# Mutating a nanobody against a DUF5666 domain-containing protein

The target was a bacterial DUF5666 domain-containing protein.

Target sequence: MSITLRGKIERKSLGMGAWALVTEEGKTYELKDPPSQLKKDQAKVQVTGNVRDDVMTIAMIGPVLEVTSFEVLD

Starting nanobody, numbered sequentially rather than by an antibody scheme: QVQLVESGGGLVQAGGSLRLSCTASGYTLSKGVNAWYRQAPGKERELVAAITPKGTIEYADSVKGRFTISRDNTKNTVSLQMDSLKPEDTAVYYCNAKTVDYRRVGVIEFWGQGTQVTVSS

Structure prediction before any mutation:
Amino acid sequence: MSITLRGKIERKSLGMGAWALVTEEGKTYELKDPPSQLKKDQAKVQVTGNVRDDVMTIAMIGPVLEVTSFEVLD
Amino acid sequence: QVQLVESGGGLVQAGGSLRLSCTASGYTLSKGVNAWYRQAPGKERELVAAITPKGTIEYADSVKGRFTISRDNTKNTVSLQMDSLKPEDTAVYYCNAKTVDYRRVGVIEFWGQGTQVTVSS
Repeated sequence: MSITLRGKIERKSLGMGAWALVTEEGKTYELKDPPSQLKKDQAKVQVTGNVRDDVMTIAMIGPVLEVTSFEVLD
Repeated sequence: QVQLVESGGGLVQAGGSLRLSCTASGYTLSKGVNAWYRQAPGKERELVAAITPKGTIEYADSVKGRFTISRDNTKNTVSLQMDSLKPEDTAVYYCNAKTVDYRRVGVIEFWGQGTQVTVSS
């Protein structure tokens, strides 16, 4: 099921490093192989993607989100 | 109610081996990431080894080649085989299990009580 989330990109340094989306509600998703445009710490974004419940990573910072489209907000 | 119970710790001479086991009740270990952490006096708790549901494994550099993590899904047990032990491996070893709560969008984490490993010179 596809979902759309608005929030802020954060670089997490746990393990080998990971990119996260921290939503406006304070929930944290781990981004799976995000597009390079989203690899900007603190960027405000709106992201559409699929939650991957078949993937768990060593970092375990939250549910894994596979990005299908995005918009960088300011 | 979830419980993780460690066993297998003890006193061993340098160069020796120990096998730690962690058995879970109220939770199926293969549904999440299972890990061993350790904490020596005066130091922060550190990751030693982890295994994912699909069997991907990671080790801390300091134990790579000497320690082996494994999981027995029929016994709901994760184990850590520790070979070539050194005095610097002395610590309390903790079993850890993490999974995702997709409904609440969060990580659920469980810890055991820990088991002491002491490696003498």

All structures, and all effects on binding inferred from them, were computed rather than measured.

## Trial 1: T52Q and K54R

In the binder's CDR2, Thr52 rested against target Ile58, and Lys54 only grazed target Asp54. With glutamine and arginine in their places, predicted affinity went down.

The variant could not be placed reliably on the target. Glutamine may have been too long for the space beside Ile58, but the two mutations were not separated. The starting design remained the parent.

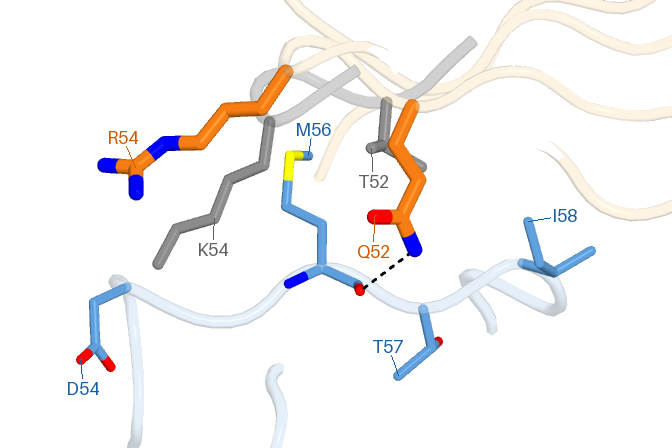
T52Q and K54R near target Asp54, Met56, Thr57 and Ile58, with old side chains in gray, new ones in orange and target residues in blue. In every panel, a dashed line is a polar contact in that particular model; a bond that most other predictions lack is treated as absent in the text.

## Trial 2: T99L

Binder Thr99, in CDR3, lay at the fringe of target Met56 and Met60 and was changed to leucine. The variant's predicted affinity probably sank below the parent's.

No dependable binding pose emerged, so contacts could not explain the loss. A larger, nonpolar side chain may have disturbed the shape of CDR3. Thr99 was kept.

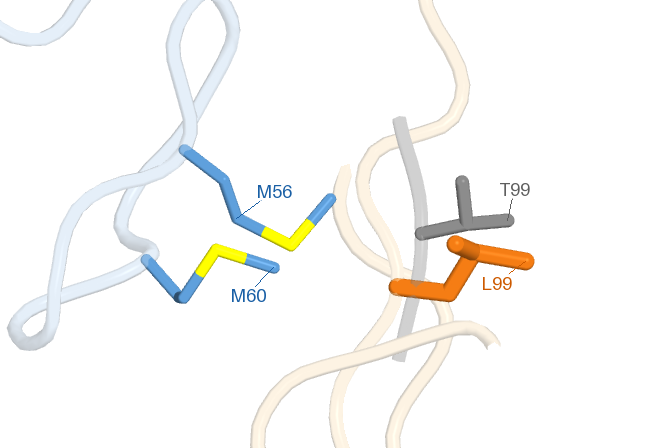
T99L with target Met56 and Met60.

## Trial 3: V33T

Val33, in the binder's CDR1, packed against target Met60. Threonine has nearly the same shape, with a hydroxyl replacing one methyl group. The prediction suggested that V33T may have made the binder more potent at binding the target.

Thr33 kept the Met60 contact and added a hydrogen bond to the backbone of target Thr57. Binder Thr52 also came against Thr57, while binder Val100 lost Met60. The gain plausibly came from satisfying a backbone polar group without adding bulk. This variant became the parent.

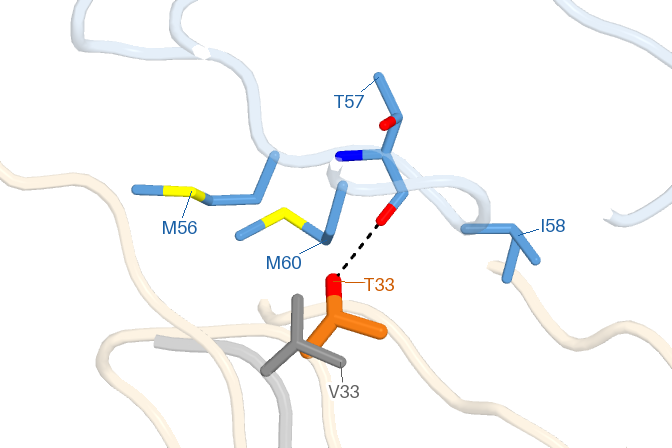
V33T among target Met56, Thr57, Ile58 and Met60.

## Trial 4: T33F and K54I

Binder Thr33, which bonded to the target's Thr57 backbone and touched Met60, became phenylalanine. Binder Lys54, just within reach of target Asp54, became isoleucine. Predicted affinity fell steeply.

The modelled complex was too uncertain to read. Phenylalanine cannot supply the hydroxyl's hydrogen bond and may have crowded the site, although K54I could also have contributed. Both were discarded.

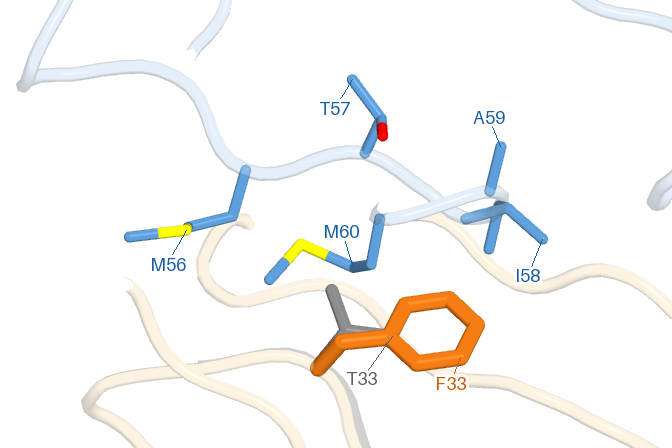
T33F, with the variant laid onto the parent's pose, beside target Met56 through Met60.

## Trial 5: T33N

Asparagine replaced binder Thr33, the partner of target Met60 and the Thr57 backbone. The variant's computed affinity probably dropped far below the parent's.

No credible pose was found. Asparagine can form hydrogen bonds, so polarity alone seemed insufficient. Valine and threonine both fared better, suggesting that a compact, beta-branched shape mattered here. Thr33 stayed.

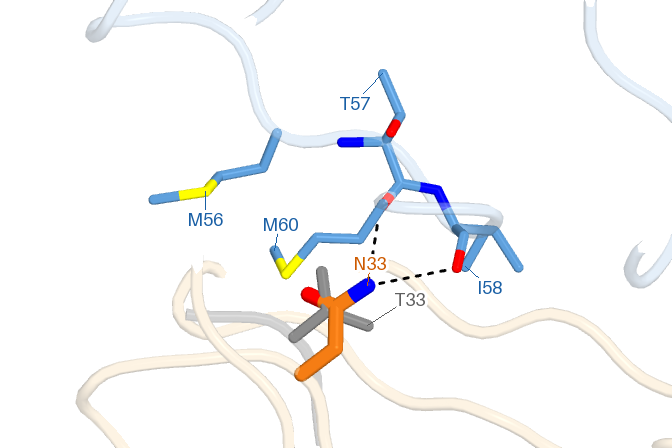
T33N with target Met56, Thr57, Ile58 and Met60.

## Trial 6: P53I and V100Y

Binder Pro53, in CDR2, leaned on target Met56, while Val100, in CDR3, touched target Met56 and Pro63. As modelled, changing them to isoleucine and tyrosine may have left the binder much less potent.

The variant had no well-defined position on the target. Losing proline's rigidity or forcing a ring in beside Met56 could each have been responsible. Neither mutation was carried forward.

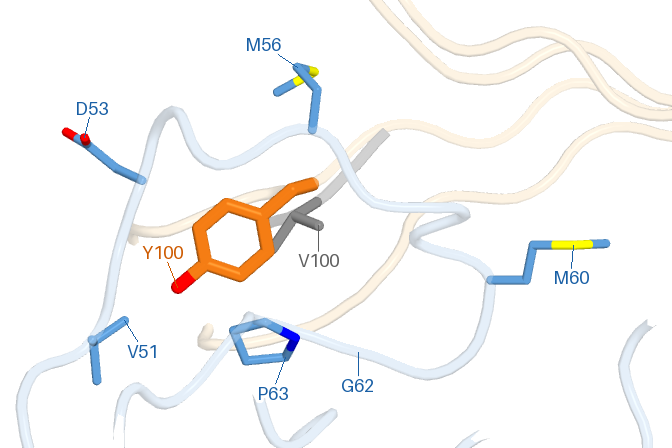
V100Y near target Val51, Asp53, Met56, Met60, Gly62 and Pro63.

## Trial 7: E58H and G106A

Binder Glu58, in CDR2, lay against target Gly15 and Ile58 and became histidine. Binder Gly106, in CDR3, skimmed target Pro63 and became alanine. Predicted affinity went up.

His58 packed against target Met16 and Ile58, while Ala106 still hardly reached Pro63. Elsewhere, binder Lys54 gained a hydrogen bond to the target's Asp54 backbone, and binder Val107 met target Gly62. A largely neutral ring may suit these nonpolar neighbours better than a carboxylate, and alanine may have steadied CDR3. Neither effect was isolated, and both mutations entered the parent.

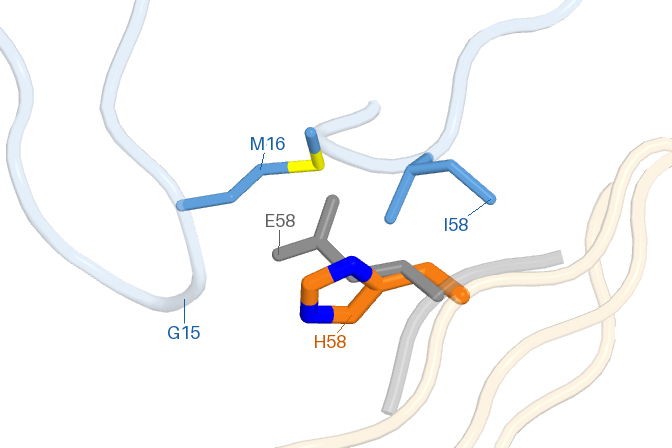
E58H beside target Gly15, Met16 and Ile58.

## Trial 8: P53R and T99G

Arginine replaced binder Pro53, which sat against target Met56. Glycine replaced binder Thr99, which brushed target Met56 and Met60. The variant's expected affinity probably lay far below the parent's.

There was no trustworthy pose to inspect. Both mutations allow more backbone freedom and could have loosened the loops around Met56, but their shares of the loss were unknown. The parent was unchanged.

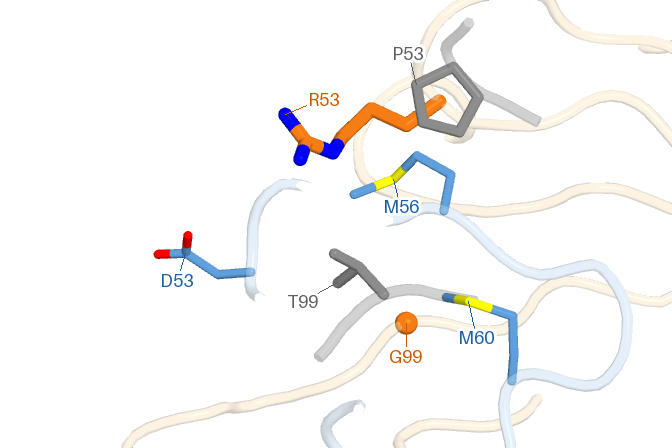
P53R and T99G with target Asp53, Met56 and Met60.

## Trial 9: Y102F

In the parent, CDR3 residue Tyr102 packed against target Val51, Asp53, Met56 and Pro63. Phenylalanine removed only its hydroxyl. By the prediction, Y102F may have rendered the binder more potent.

Phe102 touched the same residues, so the contacts did not explain the gain. Perhaps this mostly nonpolar patch welcomed the ring but offered little return for taking a hydroxyl out of water. Y102F was carried forward.

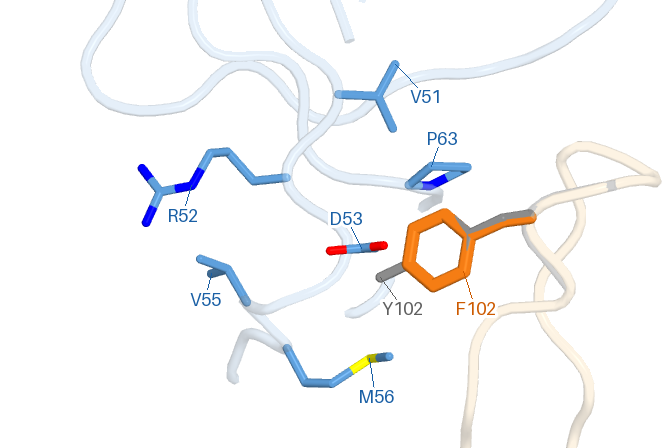
Y102F among target Val51, Arg52, Asp53, Val55, Met56 and Pro63.

## Trial 10: V107T

Binder Val107, in CDR3, rested on target Ile61 and was changed to threonine. Predicted affinity went down sharply.

Thr107 formed hydrogen bonds to the backbone of target Met60, Ile61 and Gly62, but the packing against Ile61 was gone. The bonds apparently did not repay the lost nonpolar contact and the cost of desolvating a hydroxyl. The exchange that had helped at binder position 33 did not transfer here, and Val107 was retained.

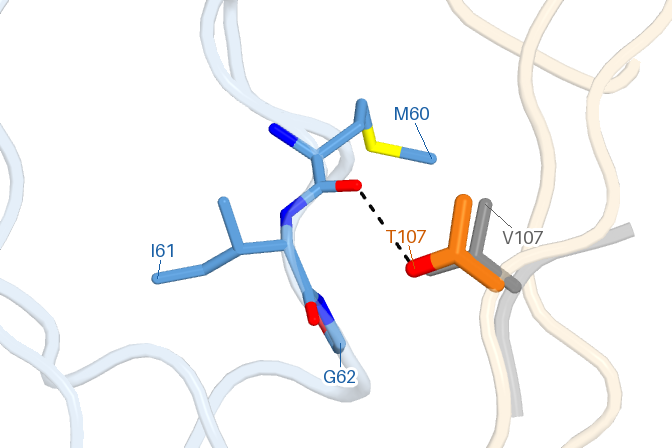
V107T beside target Met60, Ile61 and Gly62.

## Trial 11: F102W

Binder Phe102, seated on target Val51, Asp53, Met56 and Pro63, was enlarged to tryptophan. The variant's modelled affinity probably sank far below the parent's.

Trp102 kept Val51, Asp53 and Pro63 and reached target Arg52, but lost Met56. The larger ring probably could not sit in the same way on the patch. Phe102 remained.

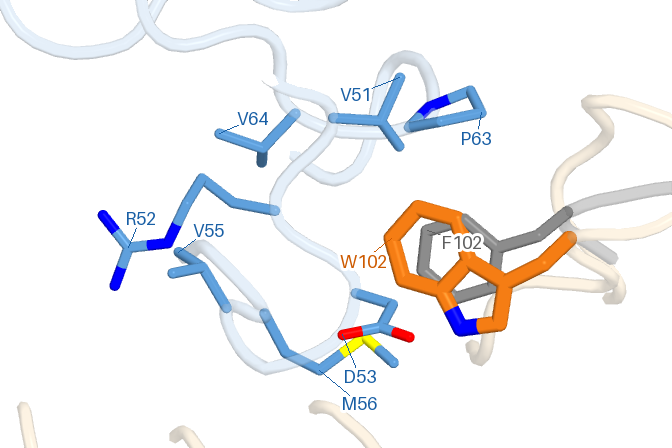
F102W with nearby target residues including Val51, Arg52, Asp53, Met56 and Pro63.

## Trial 12: F102E

Glutamate took the place of binder Phe102, whose ring covered target Val51, Asp53, Met56 and Pro63. The prediction indicated that F102E may have made the binder far less potent.

Glu102 held no consistent target contact. Binder Val100 lost Pro63, and binder Arg104 and Val105 lost their backbone hydrogen bond and packing, respectively, with target Lys27. New contacts joined binder Thr33 to target Ile58, binder Lys98 to the target's Ala59 backbone, and binder Val107 to target Met60. A carboxylate was likely unwelcome on a nonpolar patch beside Asp53, and the binder seemed to shift in response. The mutation was dropped.

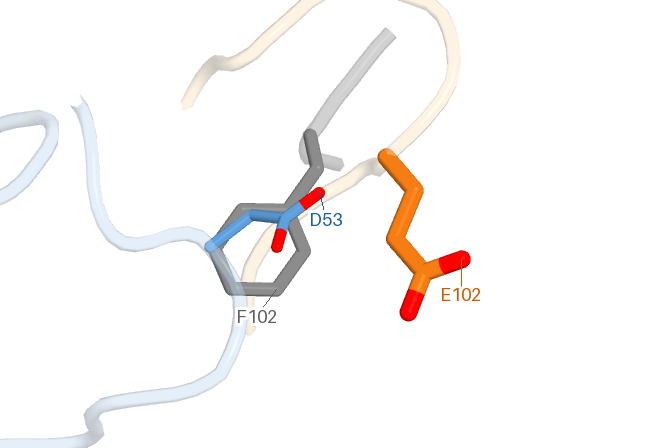
F102E near target Asp53, with the parent laid onto the variant's pose.

## Trial 13: T56S

Binder Thr56, in CDR2, made only glancing contact with target Ile58 and was trimmed to serine. Predicted affinity stayed about the same.

Ser56 was similarly peripheral, suggesting that the missing methyl group had contributed little. The parent kept threonine.

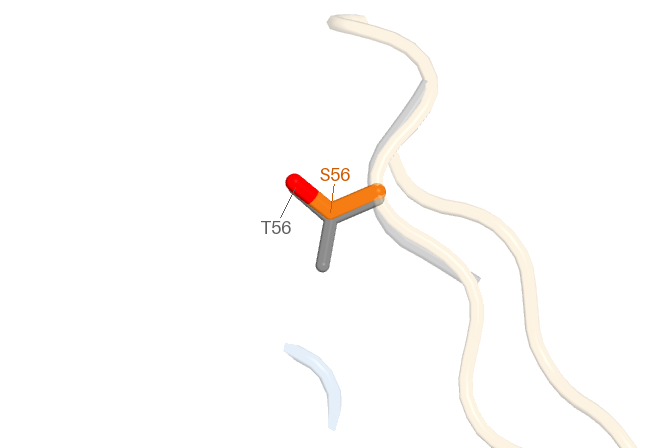
T56S, with no target residue close enough to be drawn.

## Trial 14: T33K and T99N

Binder Thr33, engaged with target Met60 and the Thr57 backbone, became lysine. Binder Thr99, at the edge of target Met56 and Met60, became asparagine. The variant's predicted affinity probably fell far short of the parent's.

No reliable complex was obtained. A long, charged side chain would conflict with the apparent preference for compactness at position 33, though T99N may have added to the damage. Neither was kept.

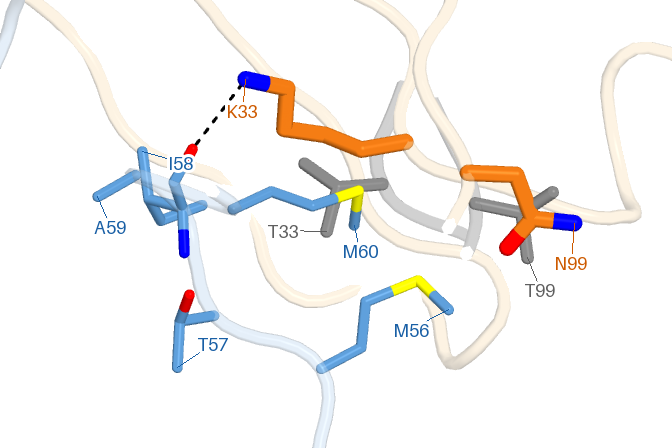
T33K and T99N beside target Met56 through Met60.

## Trial 15: G32N and F102I

Binder Gly32, in CDR1, lightly touched target Met56 and became asparagine. Binder Phe102, against target Val51, Asp53, Met56 and Pro63, became isoleucine. As computed, the pair may have rendered the binder much less potent.

Asn32 remained marginal to Met56, and binder Val100 gained target Met60. Ile102 kept Val51, Asp53 and Pro63 but, like tryptophan, lost Met56. That hinted again at the value of this contact, although G32N could have shared the blame. The parent stood.

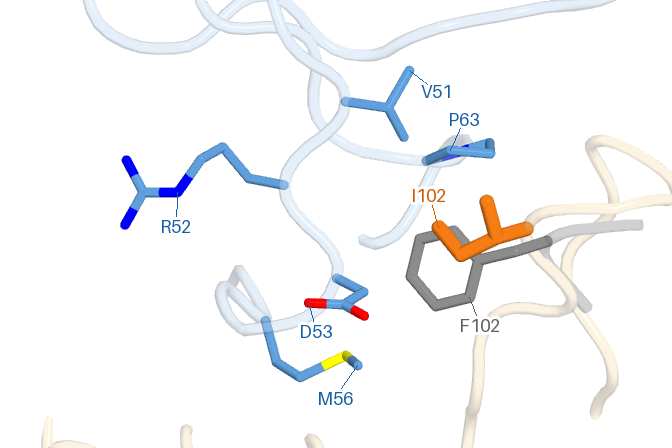
F102I among target Val51, Arg52, Asp53, Met56 and Pro63.

## Trial 16: G32D

Binder Gly32, with its faint contact to target Met56, was changed to aspartate. Predicted affinity dropped by a wide margin.

Asp32 found no lasting target partner, and binder Val100 exchanged target Met56 for Met60. Adding a charged side chain may have displaced the loops around Met56, or the backbone may have needed glycine's flexibility. Gly32 was retained.

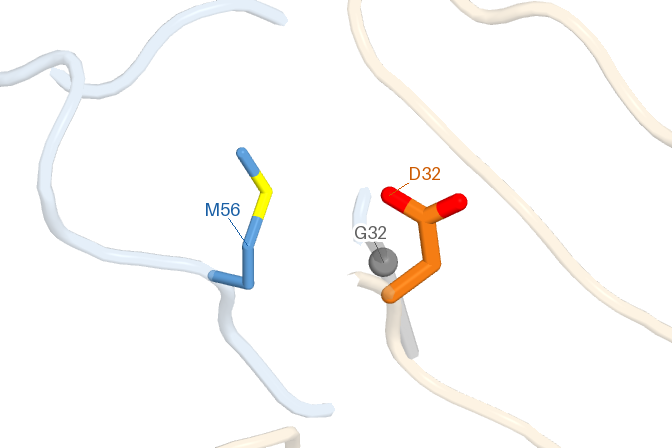
G32D beside target Met56.

## The resulting design

The best design carried V33T, E58H, Y102F and G106A. It was predicted to bind far better than the starting nanobody, with moderate confidence in the modelled interface.

Final sequence: QVQLVESGGGLVQAGGSLRLSCTASGYTLSKGTNAWYRQAPGKERELVAAITPKGTIHYADSVKGRFTISRDNTKNTVSLQMDSLKPEDTAVYYCNAKTVDFRRVAVIEFWGQGTQVTVSS

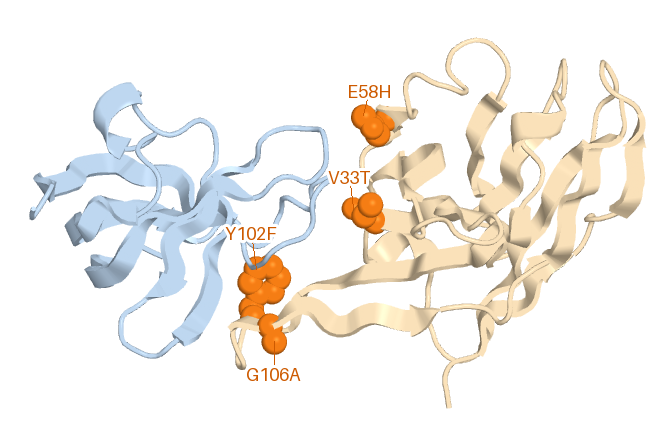
The final complex, with the target in pale blue, the binder in pale orange and side chains that differ from the start as orange spheres.

## What the predictions favored

The predictions favored closely fitted, mostly nonpolar packing around the target's loop residues from Met56 to Pro63. Binder Ala50, Thr52 and His58 gathered around target Ile58, with His58 also reaching target Met16. Binder Pro53 and Val100 covered target Met56, and binder Lys98 lay against target Met60. Binder Arg104 made a backbone hydrogen bond to target Lys27, while binder Val105 packed against target Lys27, Tyr29 and Pro63.

The clearest preferences in the binder were a small, branched side chain with a hydroxyl at position 33, a plain phenyl ring at 102 that reached target Met56, and nonpolar valine over threonine at 107. Histidine at 58 and alanine at 106 were favored as a pair, and position 56 tolerated serine.

The predictions argued against asparagine at 33, tryptophan or glutamate at 102, aspartate at 32 and leucine at 99. Bulky residues at 33 and replacements of Pro53 also fared badly, though only in double mutants. An added hydrogen bond appeared worthwhile where the residue kept its existing packing, and a poor trade where that packing was lost.